Side-chain swaps in an antibody against CheW

CheW is a bacterial chemotaxis protein that couples receptors to the kinase CheA. The site considered here spans several strands and neighboring loops, with a hydrophobic patch bordered by charged and polar residues.

The target sequence is: MSNAQKVNESFILFELGKTSYGIPSRLVQQMEMLENVTPVPNAPHFVEGITLSRGQVIPLINLRKCFGFEKISHDMKTRLIVVNVNGRTVGFIVDTAREFVMIQSDTIQPPPEQIVGLSGQYLEGIAMLNERLVLLLNIEEVIKVETFTQK

The starting binder is an antibody Fv with a heavy chain (HC) and a light chain (LC): VH: EVQLLESGGGLVQPGGSLRLSCAASGFTIDEYRMSWVRQAPGKGLEWVSSILEVVGFIYYADSVKGRFTISRDNSKNTLYLQMNSLRAEDTAVYYCARGPFTSGYKKSGEPVWGQGTTVTVSS VL: QAVLTQPASLSASPGASASLTCTLRSGFSVGNYFIYWYQQKPGSPPQYLLRYKSDSLKQQGSGVPSRFSGSKDASANAGILLISGLQSEDEADYYCMILQINSTVFGGGTKLTVL

In silico complex, binder last:
Amino acid sequence: MSNAQKVNESFILFELGKTSYGIPSRLVQQMEMLENVTPVPNAPHFVEGITLSRGQVIPLINLRKCFGFEKISHDMKTRLIVVNVNGRTVGFIVDTAREFVMIQSDTIQPPPEQIVGLSGQYLEGIAMLNERLVLLLNIEEVIKVETFTQK
Amino acid sequence: EVQLLESGGGLVQPGGSLRLSCAASGFTIDEYRMSWVRQAPGKGLEWVSSILEVVGFIYYADSVKGRFTISRDNSKNTLYLQMNSLRAEDTAVYYCARGPFTSGYKKSGEPVWGQGTTVTVSS
Amino acid sequence: QAVLTQPASLSASPGASASLTCTLRSGFSVGNYFIYWYQQKPGSPPQYLLRYKSDSLKQQGSGVPSRFSGSKDASANAGILLISGLQSEDEADYYCMILQINSTVFGGGTKLTVL
């Protein structure tokens, strides 16, 4: 199956620190500025809390904390990326999010086998977009944090 | 000014080891793809190894896998190549090279090369 | 397994133009890559000339004269370095290169002689 049909897929790009990341656009419901976060007692450290968006209660995952990156204050560039995966709606807090890009599937490479660090376990692939490195997230792994056994 | 300065080359017997260093100035080494490229006498350029910007994923040419180890020390702004189990075919000038693009949305620059350091593997 | 192939040598007269080709092995499309070009003179490290992906995505090296330019021949799956107004100092080895995520690929080099 190495000659599977070459298909362009659309990704939403966002930044965490000095690195660009991508999420398949088909999983993204919306992107918003970060507003009105309600803390949740005893949540895992990477959960900022919840927000109400369009009548829906959405848990918020801080991806910097999830990946073990240095904490930063939220600002006007901070974005909330709302995804829906396996019937769950989750918001990701990211440093900035700008645009979508088309990435040809046959140019995506798997992550190296010898991945170290927390962020590596969440990678599905690596792409190069006009010489810029883009790390493609496995969103199912990210939300699988088992996570909110809230109930 | 952007500069790369290699050192650590020399004469070594087959099976021996050498550690090459590449001191970088004028830029922050972990923001760029850094590579070692070698050139055997009278031959063309051959990629040896790279360490990618920021995330630090490491790749090797098949000819050196298991024998060479690339690393960087961000506090010293220095790239290294540990070469073990050296063979006659490893005889070359070794160049340190910086790729053109930085992390994120910063404007990309251009490749930069050092002057090279000579490794001779001979009995 | 990308492979770049360059002719071993090329000769041209002063004042003329030289067209150096860099052919990418079938199975890879030249359109997907920036083609990097380097000049190397005896005893010196390679010097960056330029890179070219398309007319809108290209970059000339600092201090590199505009008589050096890049292009592509899509039907031949090749990058091209054009050197116009050849000068004796252009006599050198010329290498092409592409970047892949997990490797860097060089062509074998072309020795340009200016007669």

Numbering runs sequentially along each chain, and residues without an HC or LC label belong to CheW. All structures and effects described here are computed, and none has been confirmed by experiment. Each variant is built on and compared with the running best, initially the starting design.

The first variant swaps Y to D at HC position 59, where the tyrosine rests against P112. The predicted loss is large, and the swap is dropped. No reliable pose emerges, so it is only an inference that a short, charged group cannot replace a ring against proline.

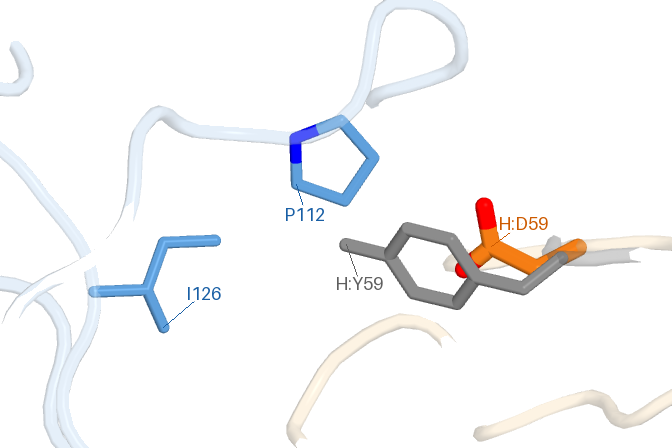
Y to D at HC position 59 near P112 and I126, with the old side chain gray, the new one orange and target residues blue. In every panel, a dashed line is a polar contact in that particular model; a bond that most other predictions lack is treated as absent in the text.

The next variant pairs F to K at HC position 101 with S to D at HC position 103. The phenylalanine has no steady target contact, and the serine grazes K18. Computed binding goes up, and both swaps enter the running best. Neither new residue holds a contact, while LC Y36 takes over from LC R51 in packing against E131. The contacts do not explain the gain or assign it to either swap.

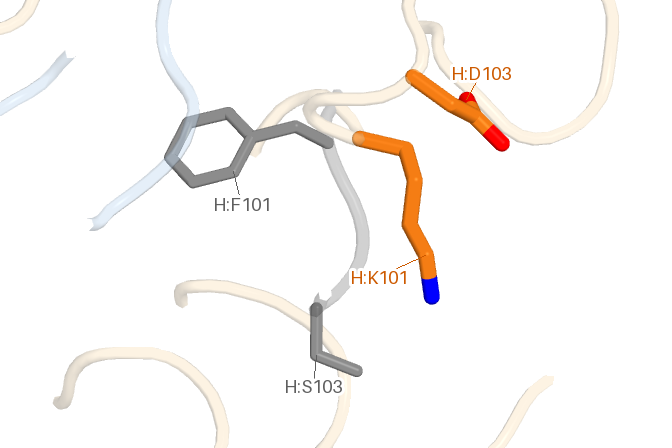
F to K at HC position 101 and S to D at HC position 103, with the old binder laid onto the new pose.

Y to F at HC position 59 removes only the hydroxyl from the ring beside P112. This is computed to be strongly unfavorable, so tyrosine stays. Phenylalanine still meets P112, suggesting that the hydroxyl matters in a way the contacts do not reveal.

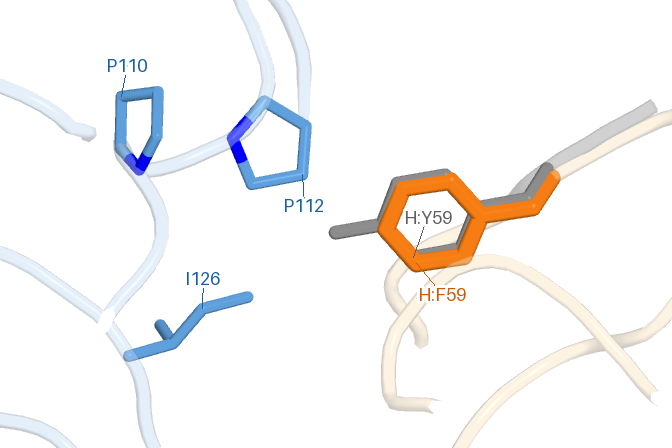
Y to F at HC position 59, with P110, P112 and I126.

L to F at HC position 52 comes with L to F at LC position 99. The first leucine lies against L133, and the second brushes M128 and E131. The pair brings a predicted loss and is set aside. Both rings keep those partners, but HC F57 leaves L123 and the salt bridge from LC R51 to E131 breaks. Extra bulk may displace neighboring residues.

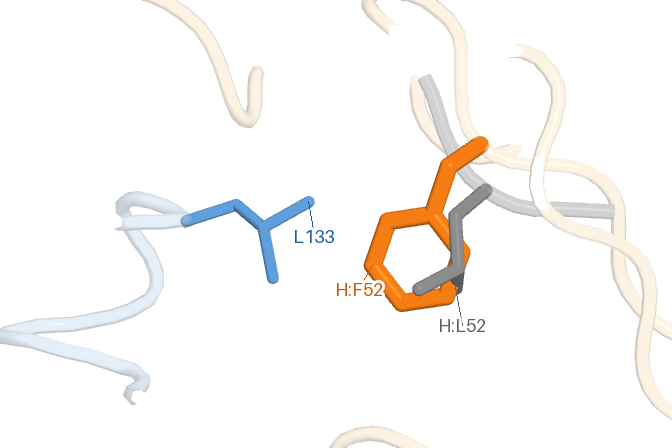
L to F at HC position 52, beside L133.

Another variant combines F to H at HC position 57 with I to L at LC position 101. The phenylalanine covers P112, I115, L123 and I126, while the isoleucine meets Q109, I126, A127 and M128. Computed binding goes down sharply, and neither swap is kept. Histidine retains only P112 and I115, and leucine lets go of M128. Poorer hydrophobic coverage is a likely cause, though either swap could be responsible.

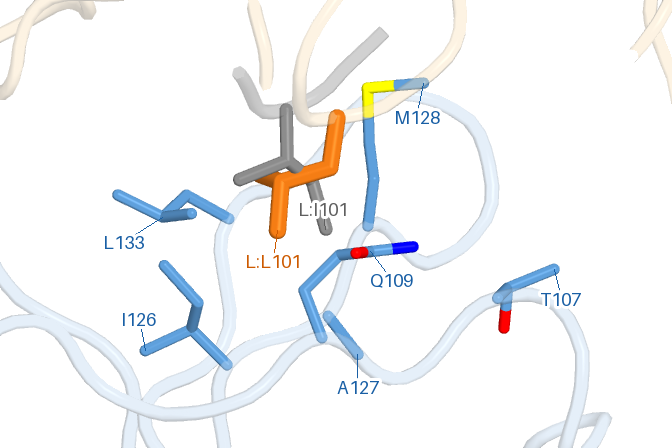
I to L at LC position 101, among Q109, I126, A127 and M128.

T to Q at HC position 102 lengthens a side chain that contacts E131 and R132. Computed binding is essentially unchanged, and threonine remains. Glutamine touches only R132, so the E131 contact seems dispensable here.

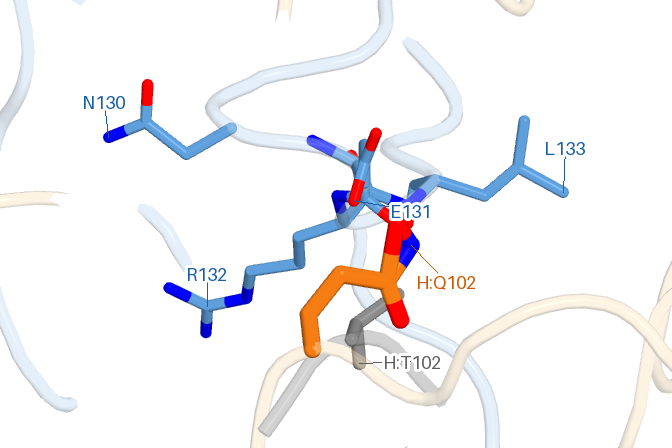
T to Q at HC position 102, near E131 and R132.

T to Y at HC position 102 replaces the same threonine, beside E131 and R132, with a ring. The predicted effect is neutral, and the running best stands. Tyrosine only skims N130 and E131, while HC P100 and LC R51 replace LC Y36 in packing against E131. This position appears to tolerate quite different side chains.

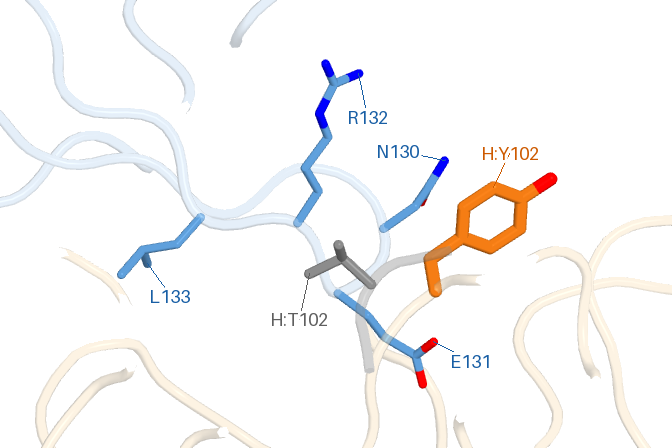
T to Y at HC position 102, near N130, E131 and R132.

V to D at HC position 54 accompanies D to N at HC position 103. The valine lightly touches K18 and T19, and the aspartate has no steady partner. The combination is computed to be unfavorable and is discarded. HC D54 meets K18 and hydrogen-bonds to T19, HC D30 gains a salt bridge to K18, and HC N103 stays unengaged. The cost of desolvating HC D54, or the charge lost at HC position 103, may outweigh the added contacts.

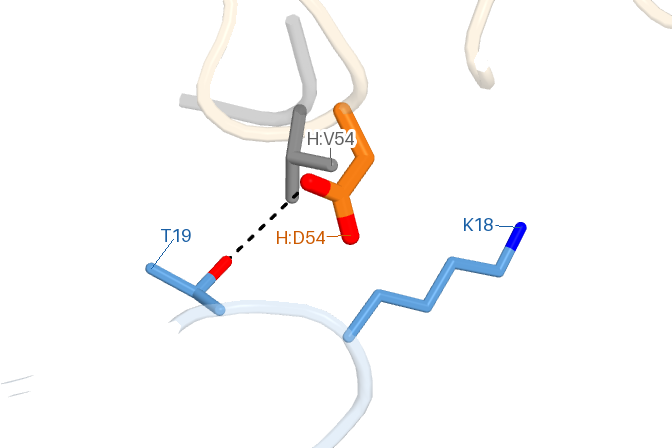
V to D at HC position 54, with K18 and T19.

F to K at HC position 57 puts a charge where the ring lies on P112, I115, L123 and I126. A predicted loss follows, and phenylalanine is retained. Lysine reaches P112 and I126 and hydrogen-bonds to the P110 backbone, but the pose shifts, separating HC L52 from L133 and HC Y59 from P112. The patch probably prefers a broad nonpolar face.

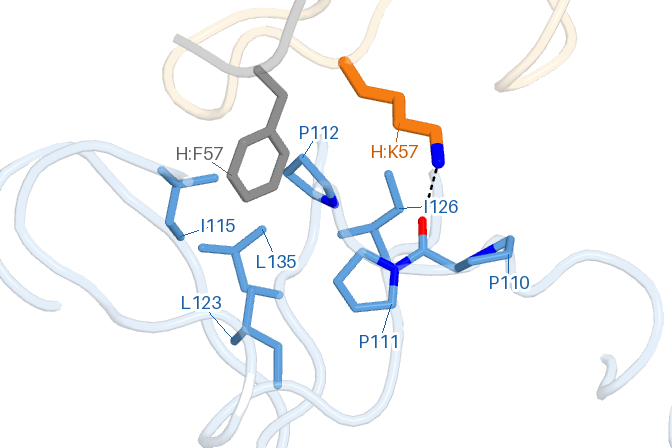
F to K at HC position 57, among P110, P112, I115, L123 and I126.

E to G at HC position 53 removes a side chain that leans on L133. The swap is computed to be favorable and joins the running best. Glycine makes no steady contact itself, but backbone hydrogen bonds now link HC V55 to V116 and G117, and HC G56 to V116. Added flexibility, or removal of a charge beside leucine, may let the two loops pair.

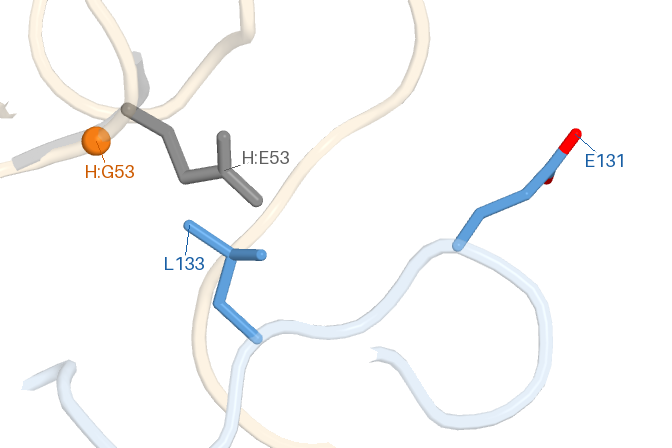
E to G at HC position 53, near E131 and L133.

I to T at HC position 58 is combined with K to F at HC position 101. The isoleucine lies against Q114 and shares a backbone hydrogen bond with it, while the lysine grazes E131. The predicted loss is large, and both swaps are dropped. Phenylalanine still grazes E131, but threonine leaves Q114 and HC V55 loses its backbone bonds. Disrupted loop pairing is a plausible reason, although the two swaps cannot be separated.

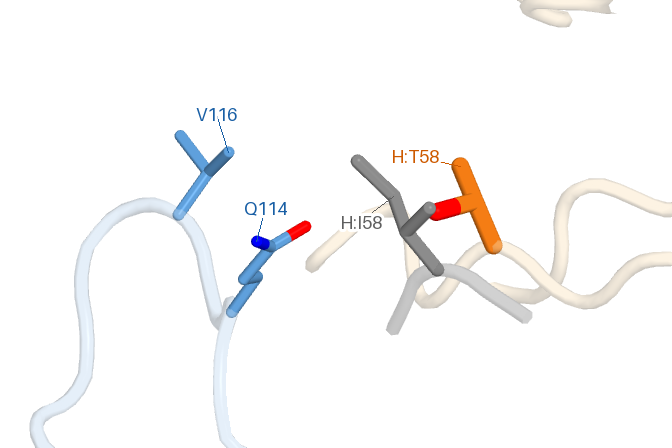
I to T at HC position 58, with Q114 and V116.

I to A at HC position 51 trims a residue in marginal contact with V116. Computed binding goes down, so isoleucine stays. Alanine has no steady contact, and the rest of the interface is unchanged. The contacts explain little, but isoleucine may support the binder's loop from within.

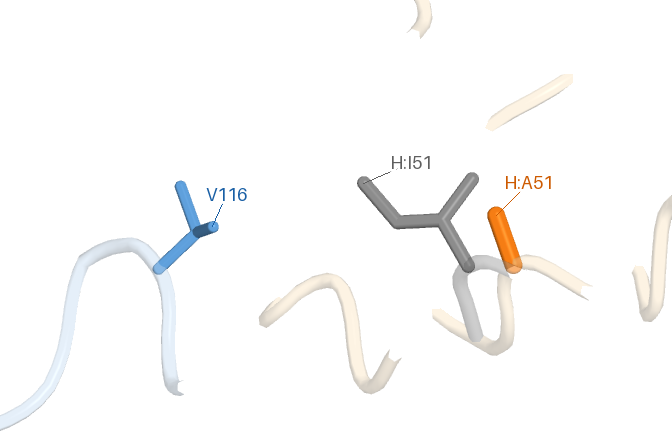
I to A at HC position 51, beside V116.

Y to N at LC position 36 replaces a ring that both touches and hydrogen-bonds to E131. The result is a predicted gain, carried into the running best. Asparagine has no steady target contact, and HC V54 leaves K18, but HC D103 now meets T19 and hydrogen-bonds to it. The smaller residue may give the third HC binding loop room to settle.

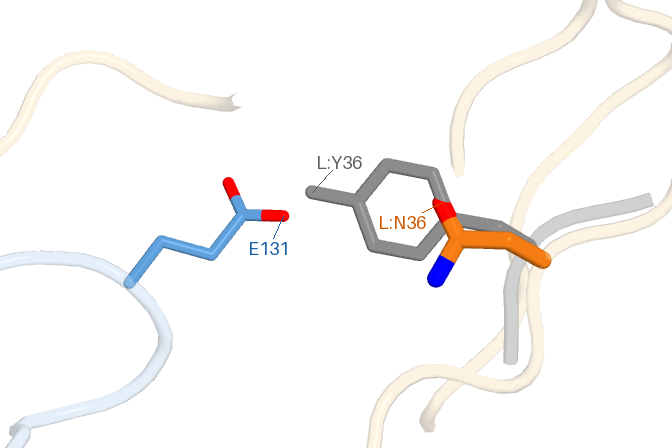
Y to N at LC position 36, beside E131.

Y to W at HC position 105 is paired with S to G at HC position 108. The tyrosine contacts and hydrogen-bonds to E15 and R98, and the serine brushes E131. Computed binding holds about level, and the pair is not adopted. Tryptophan lies against E131 instead, glycine has no steady partner, and HC D103 releases T19. The new packing may offset what is lost.

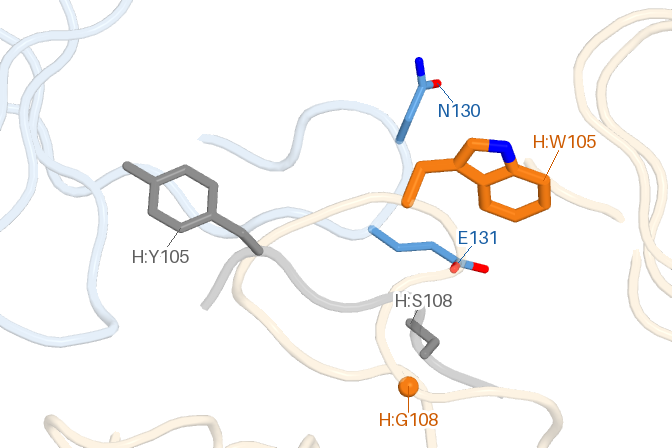
Y to W at HC position 105 and S to G at HC position 108 near N130 and E131, with the old binder laid onto the new pose.

D to N at HC position 103 now comes alone, with the aspartate touching K18 and T19 and hydrogen-bonding to the latter. It is computed to be strongly unfavorable, and aspartate is kept. Asparagine holds K18 but loses T19, and the hydrogen bonds from HC G104 to the K18 backbone and from HC Y105 to E15 disappear. A carboxylate near K18 likely anchors this stretch of loop.

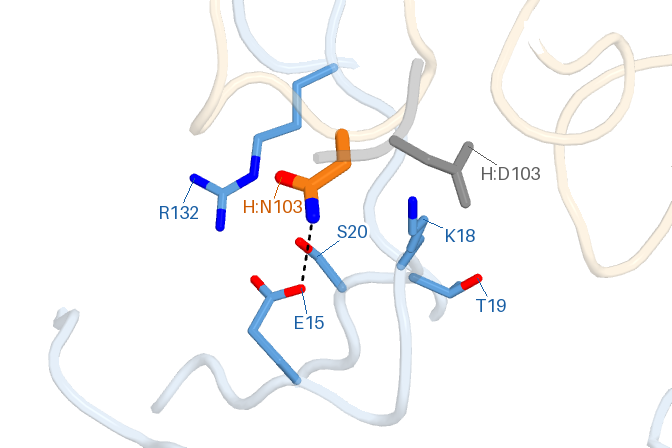
D to N at HC position 103, with E15, K18 and T19.

V to F at HC position 55 enlarges a residue that sits on L118 and L135 and bonds through its backbone to V116 and G117. Computed binding goes down steeply, leaving valine in place. The ring adds contacts with T19 and F69, but backbone bonds are lost between HC position 55 and G117, HC G56 and V116, and HC I58 and Q114. Its bulk seems to pry the loops apart.

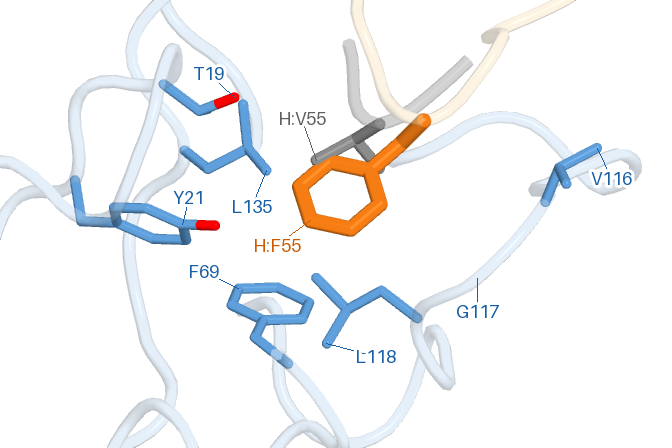
V to F at HC position 55, among T19, F69, V116, G117, L118 and L135.

T to W at HC position 102 comes with D to L at HC position 103. The threonine now rests on L133 and shares a backbone hydrogen bond with it, while the aspartate engages K18 and T19. A large predicted loss results, and neither swap is kept. The pose is too uncertain to interpret. Loss of the carboxylate would fit the asparagine result, but tryptophan may also contribute.

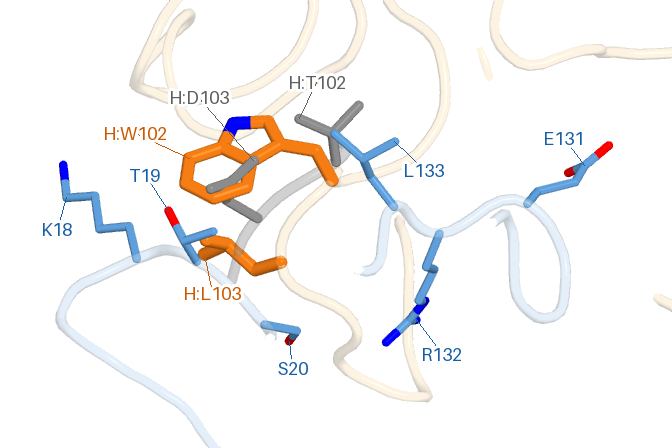
T to W at HC position 102 and D to L at HC position 103, near K18, T19, E131 and L133.

The overall best design carries HC G53, HC K101, HC D103 and LC N36, and shows a large predicted gain over the start, with a confidently modelled interface. Its sequence is: VH: EVQLLESGGGLVQPGGSLRLSCAASGFTIDEYRMSWVRQAPGKGLEWVSSILGVVGFIYYADSVKGRFTISRDNSKNTLYLQMNSLRAEDTAVYYCARGPKTDGYKKSGEPVWGQGTTVTVSS VL: QAVLTQPASLSASPGASASLTCTLRSGFSVGNYFINWYQQKPGSPPQYLLRYKSDSLKQQGSGVPSRFSGSKDASANAGILLISGLQSEDEADYYCMILQINSTVFGGGTKLTVL

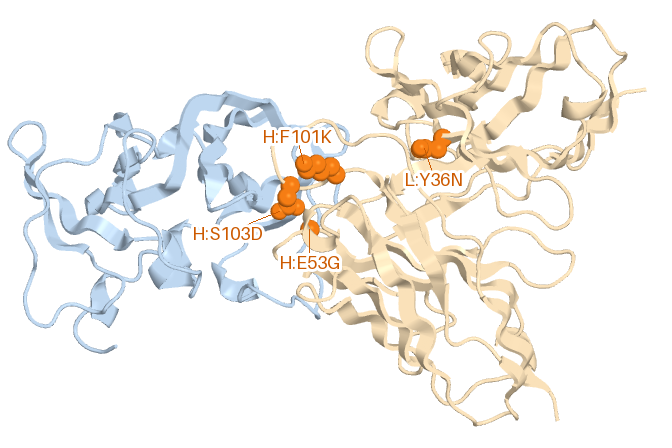
The whole final complex, with CheW pale blue, the binder pale orange and side chains that differ from the start as orange spheres.

Against CheW, the predictions favor a nonpolar ring at HC position 57 over P112, I115, L123, I126, L133 and L135, flanked by tyrosine at HC position 59. HC L52 and LC I101 extend this packing, though neither is tested alone. They also favor backbone pairing of HC V55, HC G56 and HC I58 with the target loop from Q114 to G117, with glycine at HC position 53, compact valine at HC position 55 and isoleucine at HC position 51.

At the polar border, the favored design places aspartate at HC position 103 against K18 and T19, has the smaller asparagine at LC position 36, and keeps salt bridges from HC E31 to K18 and from LC R51 to E131. HC positions 102 and 105 appear more tolerant. The predictions argue against charge on the hydrophobic patch, removal of the HC Y59 hydroxyl or HC D103 carboxylate, and bulk that adds side-chain contacts at the expense of backbone hydrogen bonds.